User: The target is thioredoxin from Alicyclobacillus.

Target sequence: MFTQLISLDDAQLSLLPPQSLLFLHTPLCGTCQVARRMLEVIVAMRSDIPLFEADANFVPATLHAWQIASVPALVYLVHGQVEAVQYAFSGVAELADRIARFLDGHADI

Starting binder: MVEALLLKKYPNAKLVEEEYEEDKGKEYPLTAEYEYTDEDGNKYRIFLFLNGYYEDEDEDEYEYEYDMVVLKGNKLIEEDSITGFIEEEDR

Structure prediction before any mutation:
Amino acid sequence: MFTQLISLDDAQLSLLPPQSLLFLHTPLCGTCQVARRMLEVIVAMRSDIPLFEADANFVPATLHAWQIASVPALVYLVHGQVEAVQYAFSGVAELADRIARFLDGHADI
Amino acid sequence: MVEALLLKKYPNAKLVEEEYEEDKGKEYPLTAEYEYTDEDGNKYRIFLFLNGYYEDEDEDEYEYEYDMVVLKGNKLIEEDSITGFIEEEDR
Repeated sequence: MFTQLISLDDAQLSLLPPQSLLFLHTPLCGTCQVARRMLEVIVAMRSDIPLFEADANFVPATLHAWQIASVPALVYLVHGQVEAVQYAFSGVAELADRIARFLDGHADI
Repeated sequence: MVEALLLKKYPNAKLVEEEYEEDKGKEYPLTAEYEYTDEDGNKYRIFLFLNGYYEDEDEDEYEYEYDMVVLKGNKLIEEDSITGFIEEEDR
């Protein structure tokens, strides 16, 4: 569904779009499955969202460096740098609005 | 059970897809998608997301809360909550 990343080193991060969203998850995580489905609905509402995903088990050094406290997590990236990390997936409309403001507020020309 | 509450608001909605979590022999729906067609023939996608649940001390009653989202095409037209109780015989 989303583009899966298996590494988050500097080389990989430099290849991402200037504004990117990264969904961090693990296998056998019920709350991750719910969050993923919410994000899928949001992509159905707006198909141009640059959304990526990674299994946290494959990127422990990055999680440590970014101080990721838990999964599921949605990481907001600007030019490969962490701008925000969101752990609360409390509603589709609220989440979609925050994502839209992030993307539209940083739109490149 | 959650389906019964959904069907109260969207009669004849049809289940398209769902995800479960199984814990100790008991299955809990995490997400579901339904298709609904109104009397004018408009089609909608209805999504349920498990938001929370809790057990009372007696373990005779569970309360489940789902967020419900309705799309028409790519437009969000409704977002609401559905709360249900799981009891063996009582309602």

The structures and binding effects here, however plausible, are computed rather than measured.

The first round changes the binder with Phe49Trp, Leu71Val and Asn74Trp. Phe49 lies against target Val34, Arg37, Met38, Val41 and Val92, Leu71 against Val41 and Met45, and Asn74 against Met45. Is binding predicted to strengthen?

Model: No, it gets far weaker, and the model finds no reliable placement. Resizing these side chains together may spoil their fit against the target's helices.

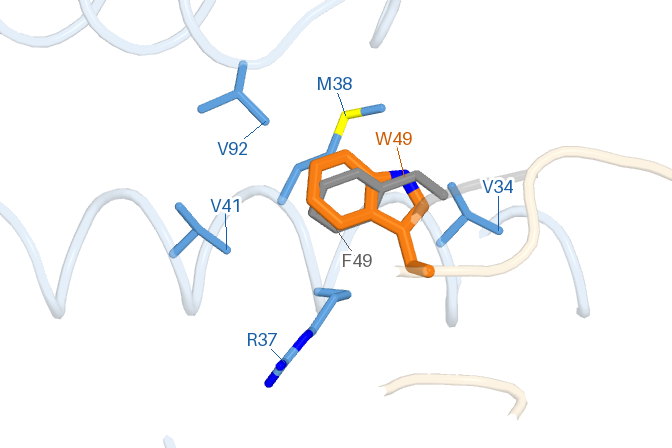
Phe49Trp near target Val34, Arg37, Met38, Val41 and Val92, with the old side chain gray, the new one orange and target residues blue. Here and below, any dashes link polar atoms that lie close in one sampled model; the description keeps to bonds found in a majority of the models.

User: Tyr53 makes no lasting target contact. What does Tyr53Ala do to the complex's predicted strength?

Model: Nothing notable. Alanine also stays clear of the target, so the ring seems dispensable. The starting design remains the baseline.

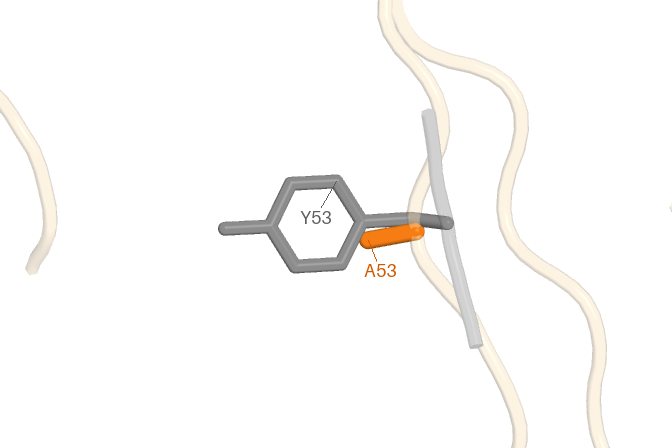
Tyr53Ala, with no target residue close enough to draw.

User: Asn74, in a loop, touches target Met45. After Asn74Lys, does the modelled binder bind more or less avidly?

Model: Apparently neither, so the change is not kept. Lysine still meets Met45, probably through its hydrocarbon stem.

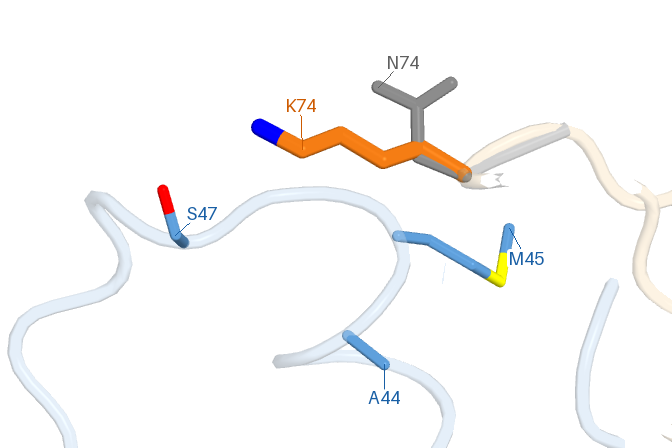
Asn74Lys near target Ala44, Met45 and Ser47.

User: Glu17 grazes target Arg37, Leu30 covers target Gly30, Gln33 and Val34, and Phe47 rests on Arg37 and Val41. Do Glu17Asp, Leu30Ala and Phe47Glu improve predicted binding?

Model: No, it worsens. Asp17 loses touch and Ala30 only skims Val34, while Glu47 keeps Val41 and forms a salt bridge with Arg37. That charge pair may not repay the lost nonpolar cover.

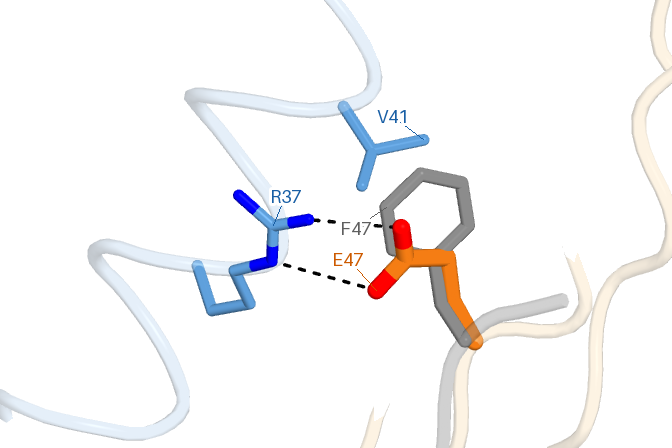
Phe47Glu near target Arg37 and Val41.

User: Tyr10 has no steady partner. Val69 and Glu79 touch target Val92, and Glu79 hydrogen-bonds to the backbone of Val92 and Ala93. Does the Tyr10Phe, Val69Ile, Glu79Ala variant lose predicted affinity?

Model: Yes, a great deal. Phe10 stays clear and Ile69 keeps Val92, but Ala79 only brushes Ala93. The lost hydrogen bonds are the likeliest cause, though the changes are not separated.

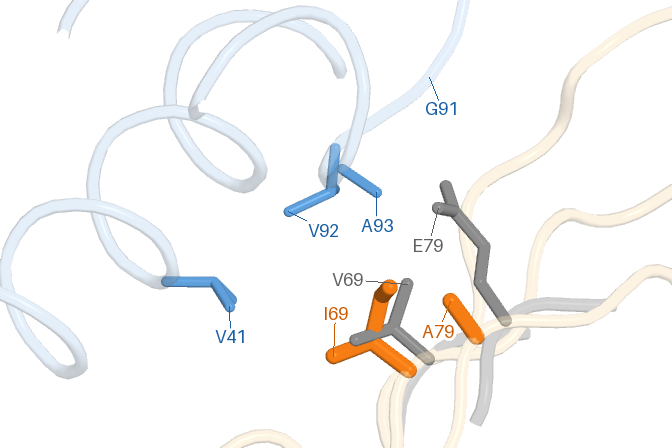
Glu79Ala and Val69Ile near target Val41, Gly91, Val92 and Ala93.

User: Thr31 touches target Val34 and Arg37, Glu33 forms a salt bridge with Arg37, and Phe49 sits between the helices. Should Thr31Asp, Glu33Trp and Phe49Trp strengthen the modelled hold?

Model: No, it weakens. Asp31 takes over the salt bridge but leaves Val34, Trp33 finds no partner, and Trp49 keeps phenylalanine's neighbours. Binder Leu30 also loses its contacts, suggesting that edge has shifted.

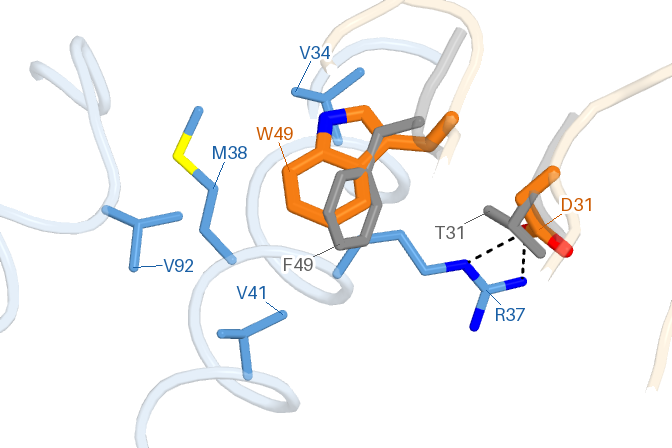
Phe49Trp and Thr31Asp near target Val34, Arg37, Met38, Val41 and Val92, with the old binder overlaid on the new pose.

User: Glu21 skims target Gly30, Phe47 covers Arg37 and Val41, and Glu79 bonds to the Val92 and Ala93 backbone. Do Glu21Gln, Phe47Leu and Glu79Asn strengthen predicted binding?

Model: No, it gets weaker. Gln21 still skims Gly30, Leu47 hardly reaches its partners, and Asn79 bonds only to Ala93. Both smaller side chains may fall short, despite new backbone hydrogen bonds elsewhere.

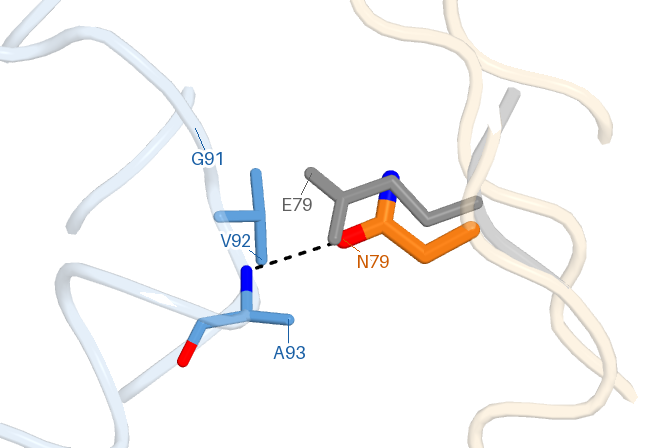
Glu79Asn near target Gly91, Val92 and Ala93.

User: Leu71 touches target Val41 and Met45, Asn74 touches Met45, and Glu79 holds the Val92 and Ala93 backbone. What do Leu71Phe, Asn74Arg and Glu79Asp do to the computed complex?

Model: They weaken it greatly. Phe71 and Arg74 keep those partners, but binder Leu76 leaves Met45 and Asp79 loses the hydrogen bonds. Aspartate has glutamate's charge but is one carbon shorter, so reach probably matters.

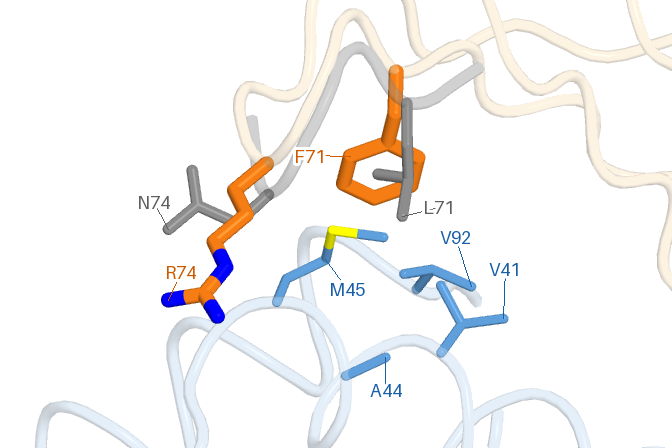
Leu71Phe and Asn74Arg near target Val41, Ala44, Met45 and Val92.

User: Glu33 pairs with target Arg37, Phe49 spans Val34 to Val92, and Leu50 grazes Val34. After Glu33Lys, Phe49Ile and Leu50Ala, is predicted binding more or less avid?

Model: Less avid, it seems. Lys33 pairs with target Glu40 instead, and Ala50 still grazes Val34. Ile49 keeps only Arg37 and Met38, suggesting it cannot cover the valines as a flat ring does.

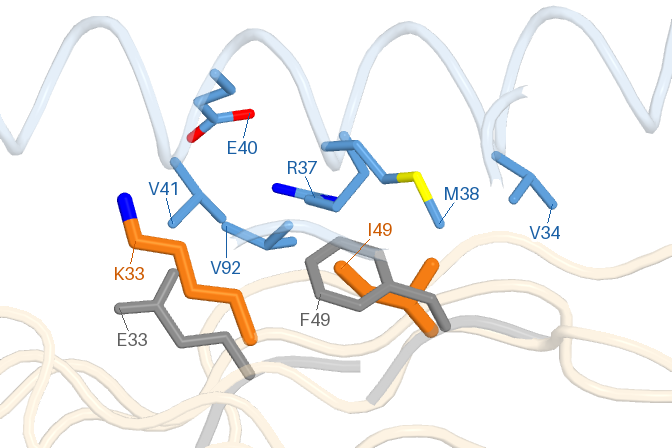
Phe49Ile and Glu33Lys near target Val34, Arg37, Met38, Glu40, Val41 and Val92.

User: Glu19 brushes target Gln33, Glu21 brushes Gly30, and Glu79 bonds to the Val92 and Ala93 backbone. Do Glu19His, Glu21His and Glu79Met make the modelled binder bind better?

Model: No, far worse, with no dependable bound arrangement. Methionine has length but no carboxylate to accept those hydrogen bonds, a plausible cause, although the histidines may contribute.

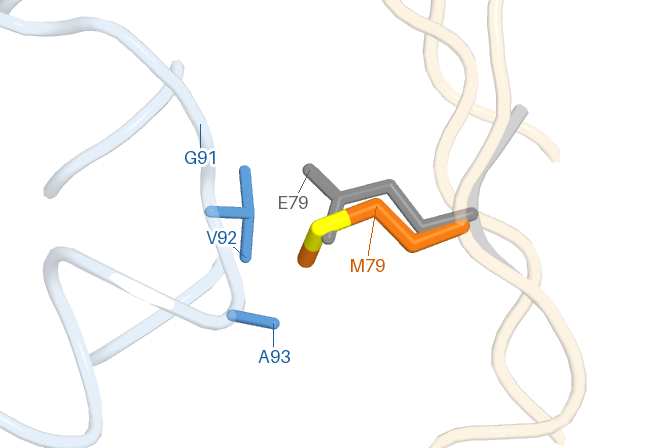
Glu79Met near target Gly91, Val92 and Ala93, with the variant overlaid on the baseline's pose.

User: Phe49 contacts target Val34, Arg37, Met38, Val41 and Val92. Does Phe49Trp alone lose predicted affinity?

Model: Yes, affinity is lost. Tryptophan touches the same residues, so the contacts don't explain it. Its larger ring may fit the hollow less comfortably.

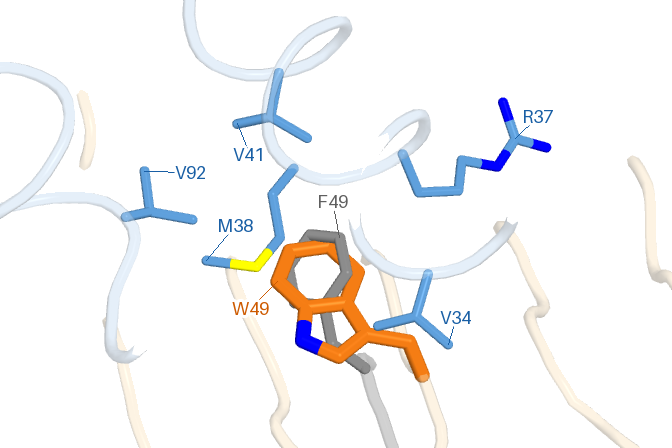
Phe49Trp near target Val34, Arg37, Met38, Val41 and Val92.

User: Glu79 bonds to the target backbone at Val92 and Ala93. Does Glu79Tyr alone strengthen the predicted hold?

Model: No, it gets much weaker, and the binder has no trustworthy position. Backbone NH groups at a helix start typically welcome a carboxylate, which a bulky neutral ring probably cannot replace.

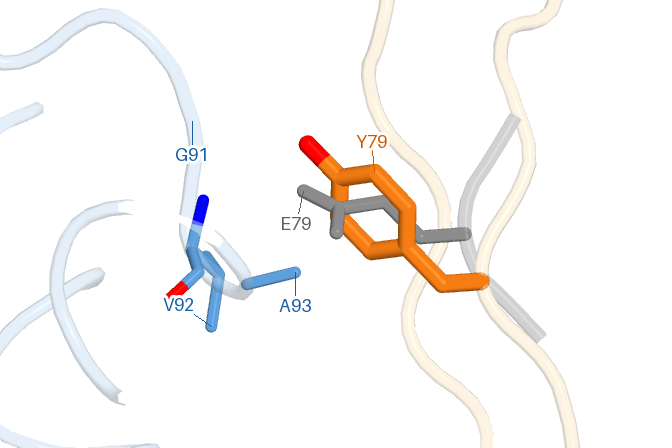
Glu79Tyr near target Gly91, Val92 and Ala93.

User: Glu19 only just reaches target Gln33. Is Glu19Met expected to strengthen binding?

Model: No, binding stays about the same, and so does the baseline. Methionine settles against Gln33, but touching this polar residue apparently adds little.

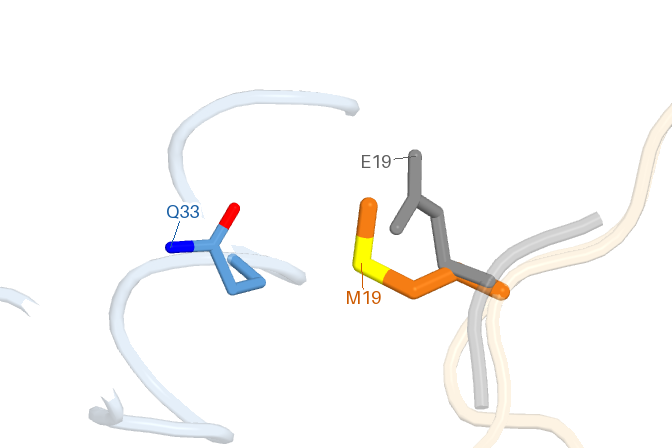
Glu19Met near target Gln33.

User: Glu33 pairs with target Arg37, Asp67 skims Ser90, and Leu71 meets Val41 and Met45. What do Glu33Met, Asp67Thr and Leu71Tyr do to the complex's predicted strength?

Model: They weaken it. Met33 gives up the salt bridge, Thr67 still skims Ser90, and Tyr71 keeps leucine's partners. Binder Leu76 leaves Met45, as it did with Phe71, hinting that a ring here crowds it.

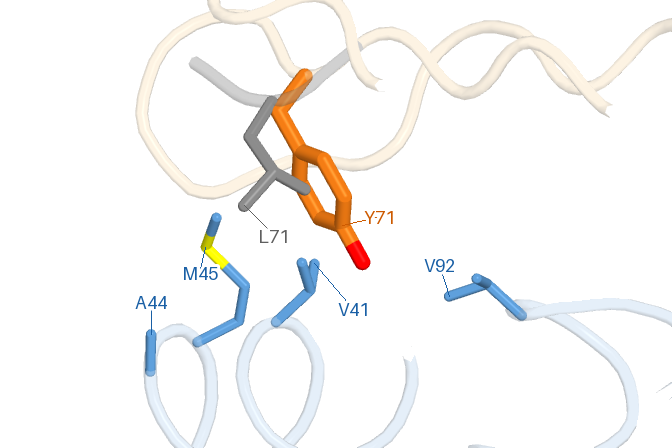
Leu71Tyr near target Val41, Ala44, Met45 and Val92.

User: Leu30 covers target Gly30, Gln33 and Val34, Glu33 pairs with Arg37, and Phe49 lies between the helices. After Leu30Val, Glu33Asp and Phe49His, is modelled binding more or less avid?

Model: Much less, it seems. Asp33 preserves the salt bridge, but Val30 loses contact and the smaller, polar His49 keeps only Val34 and Arg37. Uncovering the nonpolar patch is the likely cost.

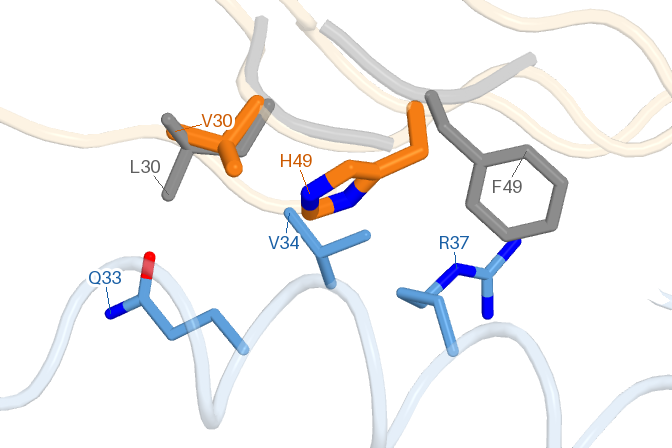
Phe49His and Leu30Val near target Gln33, Val34 and Arg37, with the old binder overlaid on the new pose.

User: Asn51, on Phe49's strand, has no steady target contact. Does Asn51Leu improve predicted binding?

Model: Yes, binding goes up, and this becomes the baseline. Leucine rests against target Ser90, and binder Asp67 gains a hydrogen bond to the Val92 backbone. Binder Leu71 leaves Val41, and Glu79 leans on Ala93 instead of Val92. Leucine probably extends the nonpolar surface toward the target's loop.

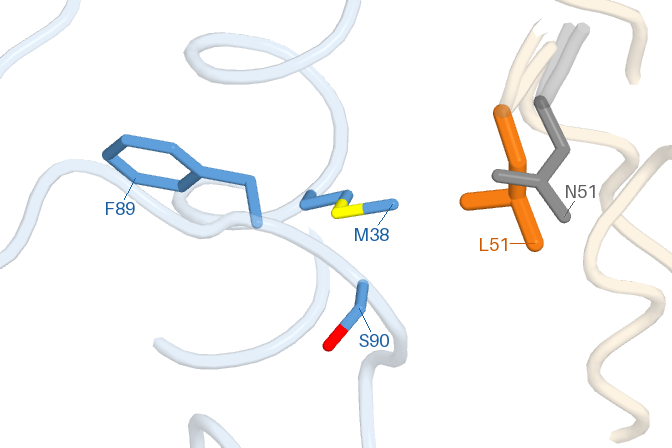
Asn51Leu near target Met38, Phe89 and Ser90.

User: In this baseline, Glu17 forms a salt bridge with target Arg37. Does the Glu17Gln variant lose predicted affinity?

Model: No, affinity is about preserved, and the baseline stands. Glutamine only grazes Arg37. The bridge may be redundant because binder Glu33 also pairs with that arginine.

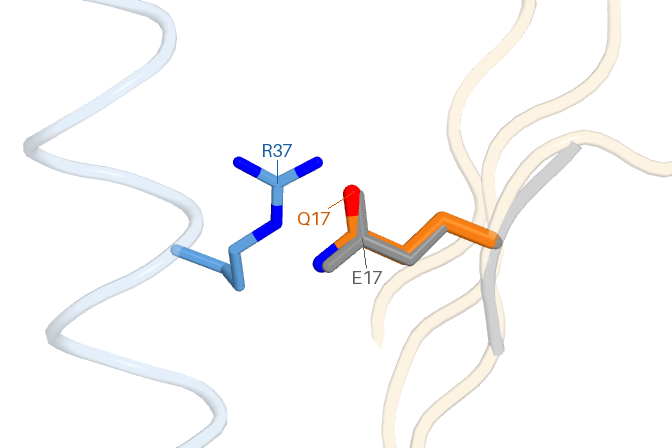
Glu17Gln near target Arg37.

User: Glu35 has no steady partner, Leu51 touches target Ser90, and Asn74 touches Met45. Do Glu35Asn, Leu51Pro and Asn74Lys strengthen the computed hold?

Model: No, it weakens. Asn35 stays clear and Lys74 keeps Met45, but Pro51 loses Ser90. Binder Asp67 loses its backbone bond, and Phe47 leaves Arg37. Proline is the main suspect, since it removes leucine's contact and tends to distort strands.

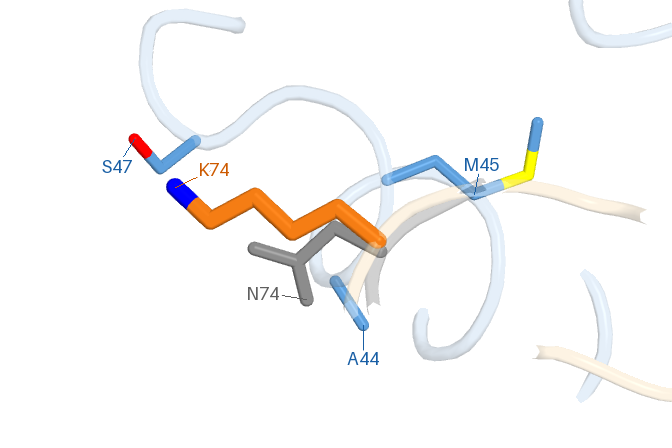
Asn74Lys near target Ala44, Met45 and Ser47.

User: Glu61 and Asp80 make no lasting target contact, while Asn74 touches target Met45. Are Glu61Val, Asn74Lys and Asp80Glu predicted to strengthen binding?

Model: Yes, and they enter the baseline. Val61 and Glu80 stay clear, and Lys74 keeps Met45. The contacts don't explain the gain, and since Asn74Lys alone was neutral earlier, no single change earns the credit.

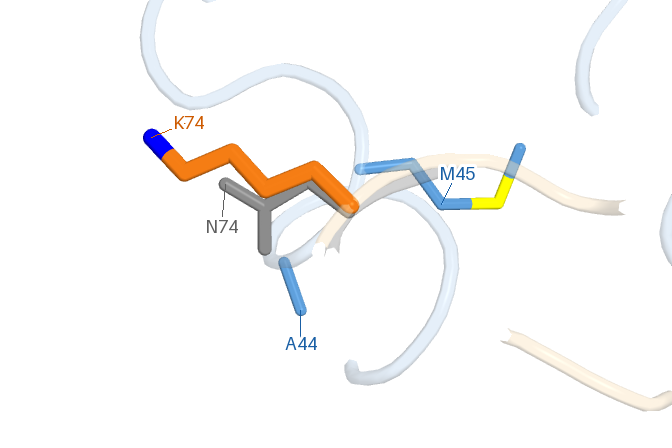
Asn74Lys near target Ala44 and Met45.

User: Which design comes out best, and what does this target want?

Model: The best carries Asn51Leu, Glu61Val, Asn74Lys and Asp80Glu, and is predicted to bind better than the start.

Final binder: MVEALLLKKYPNAKLVEEEYEEDKGKEYPLTAEYEYTDEDGNKYRIFLFLLGYYEDEDEDVYEYEYDMVVLKGKKLIEEESITGFIEEEDR

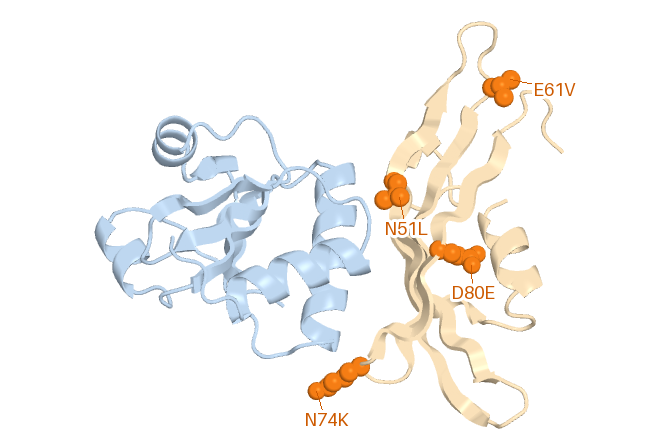
The whole final complex, target pale blue and binder pale orange, with side chains that differ from the start as orange spheres.

The predictions favor a sheet of well-fitted nonpolar side chains against the target's helices, anchored by hydrogen bonds to its backbone. Single changes give the clearest support to binder Phe49 over target Met38, Val41 and Val92, Leu51 against Ser90, and Glu79 at the Val92 and Ala93 backbone, where Asp67 also bonds.

With less certainty, they favor keeping binder Leu30 over target Val34, Phe47 over Arg37 and Val41, Leu71 and Leu76 against Met45, and an acid such as Glu33 beside Arg37. Binder positions 17, 19, 53 and 74 tolerate the single changes tried.

They argue against replacing Glu79 or enlarging Phe49. From combined changes, they also discourage smaller side chains at binder positions 30, 47 and 49, rings at 71, and proline at 51.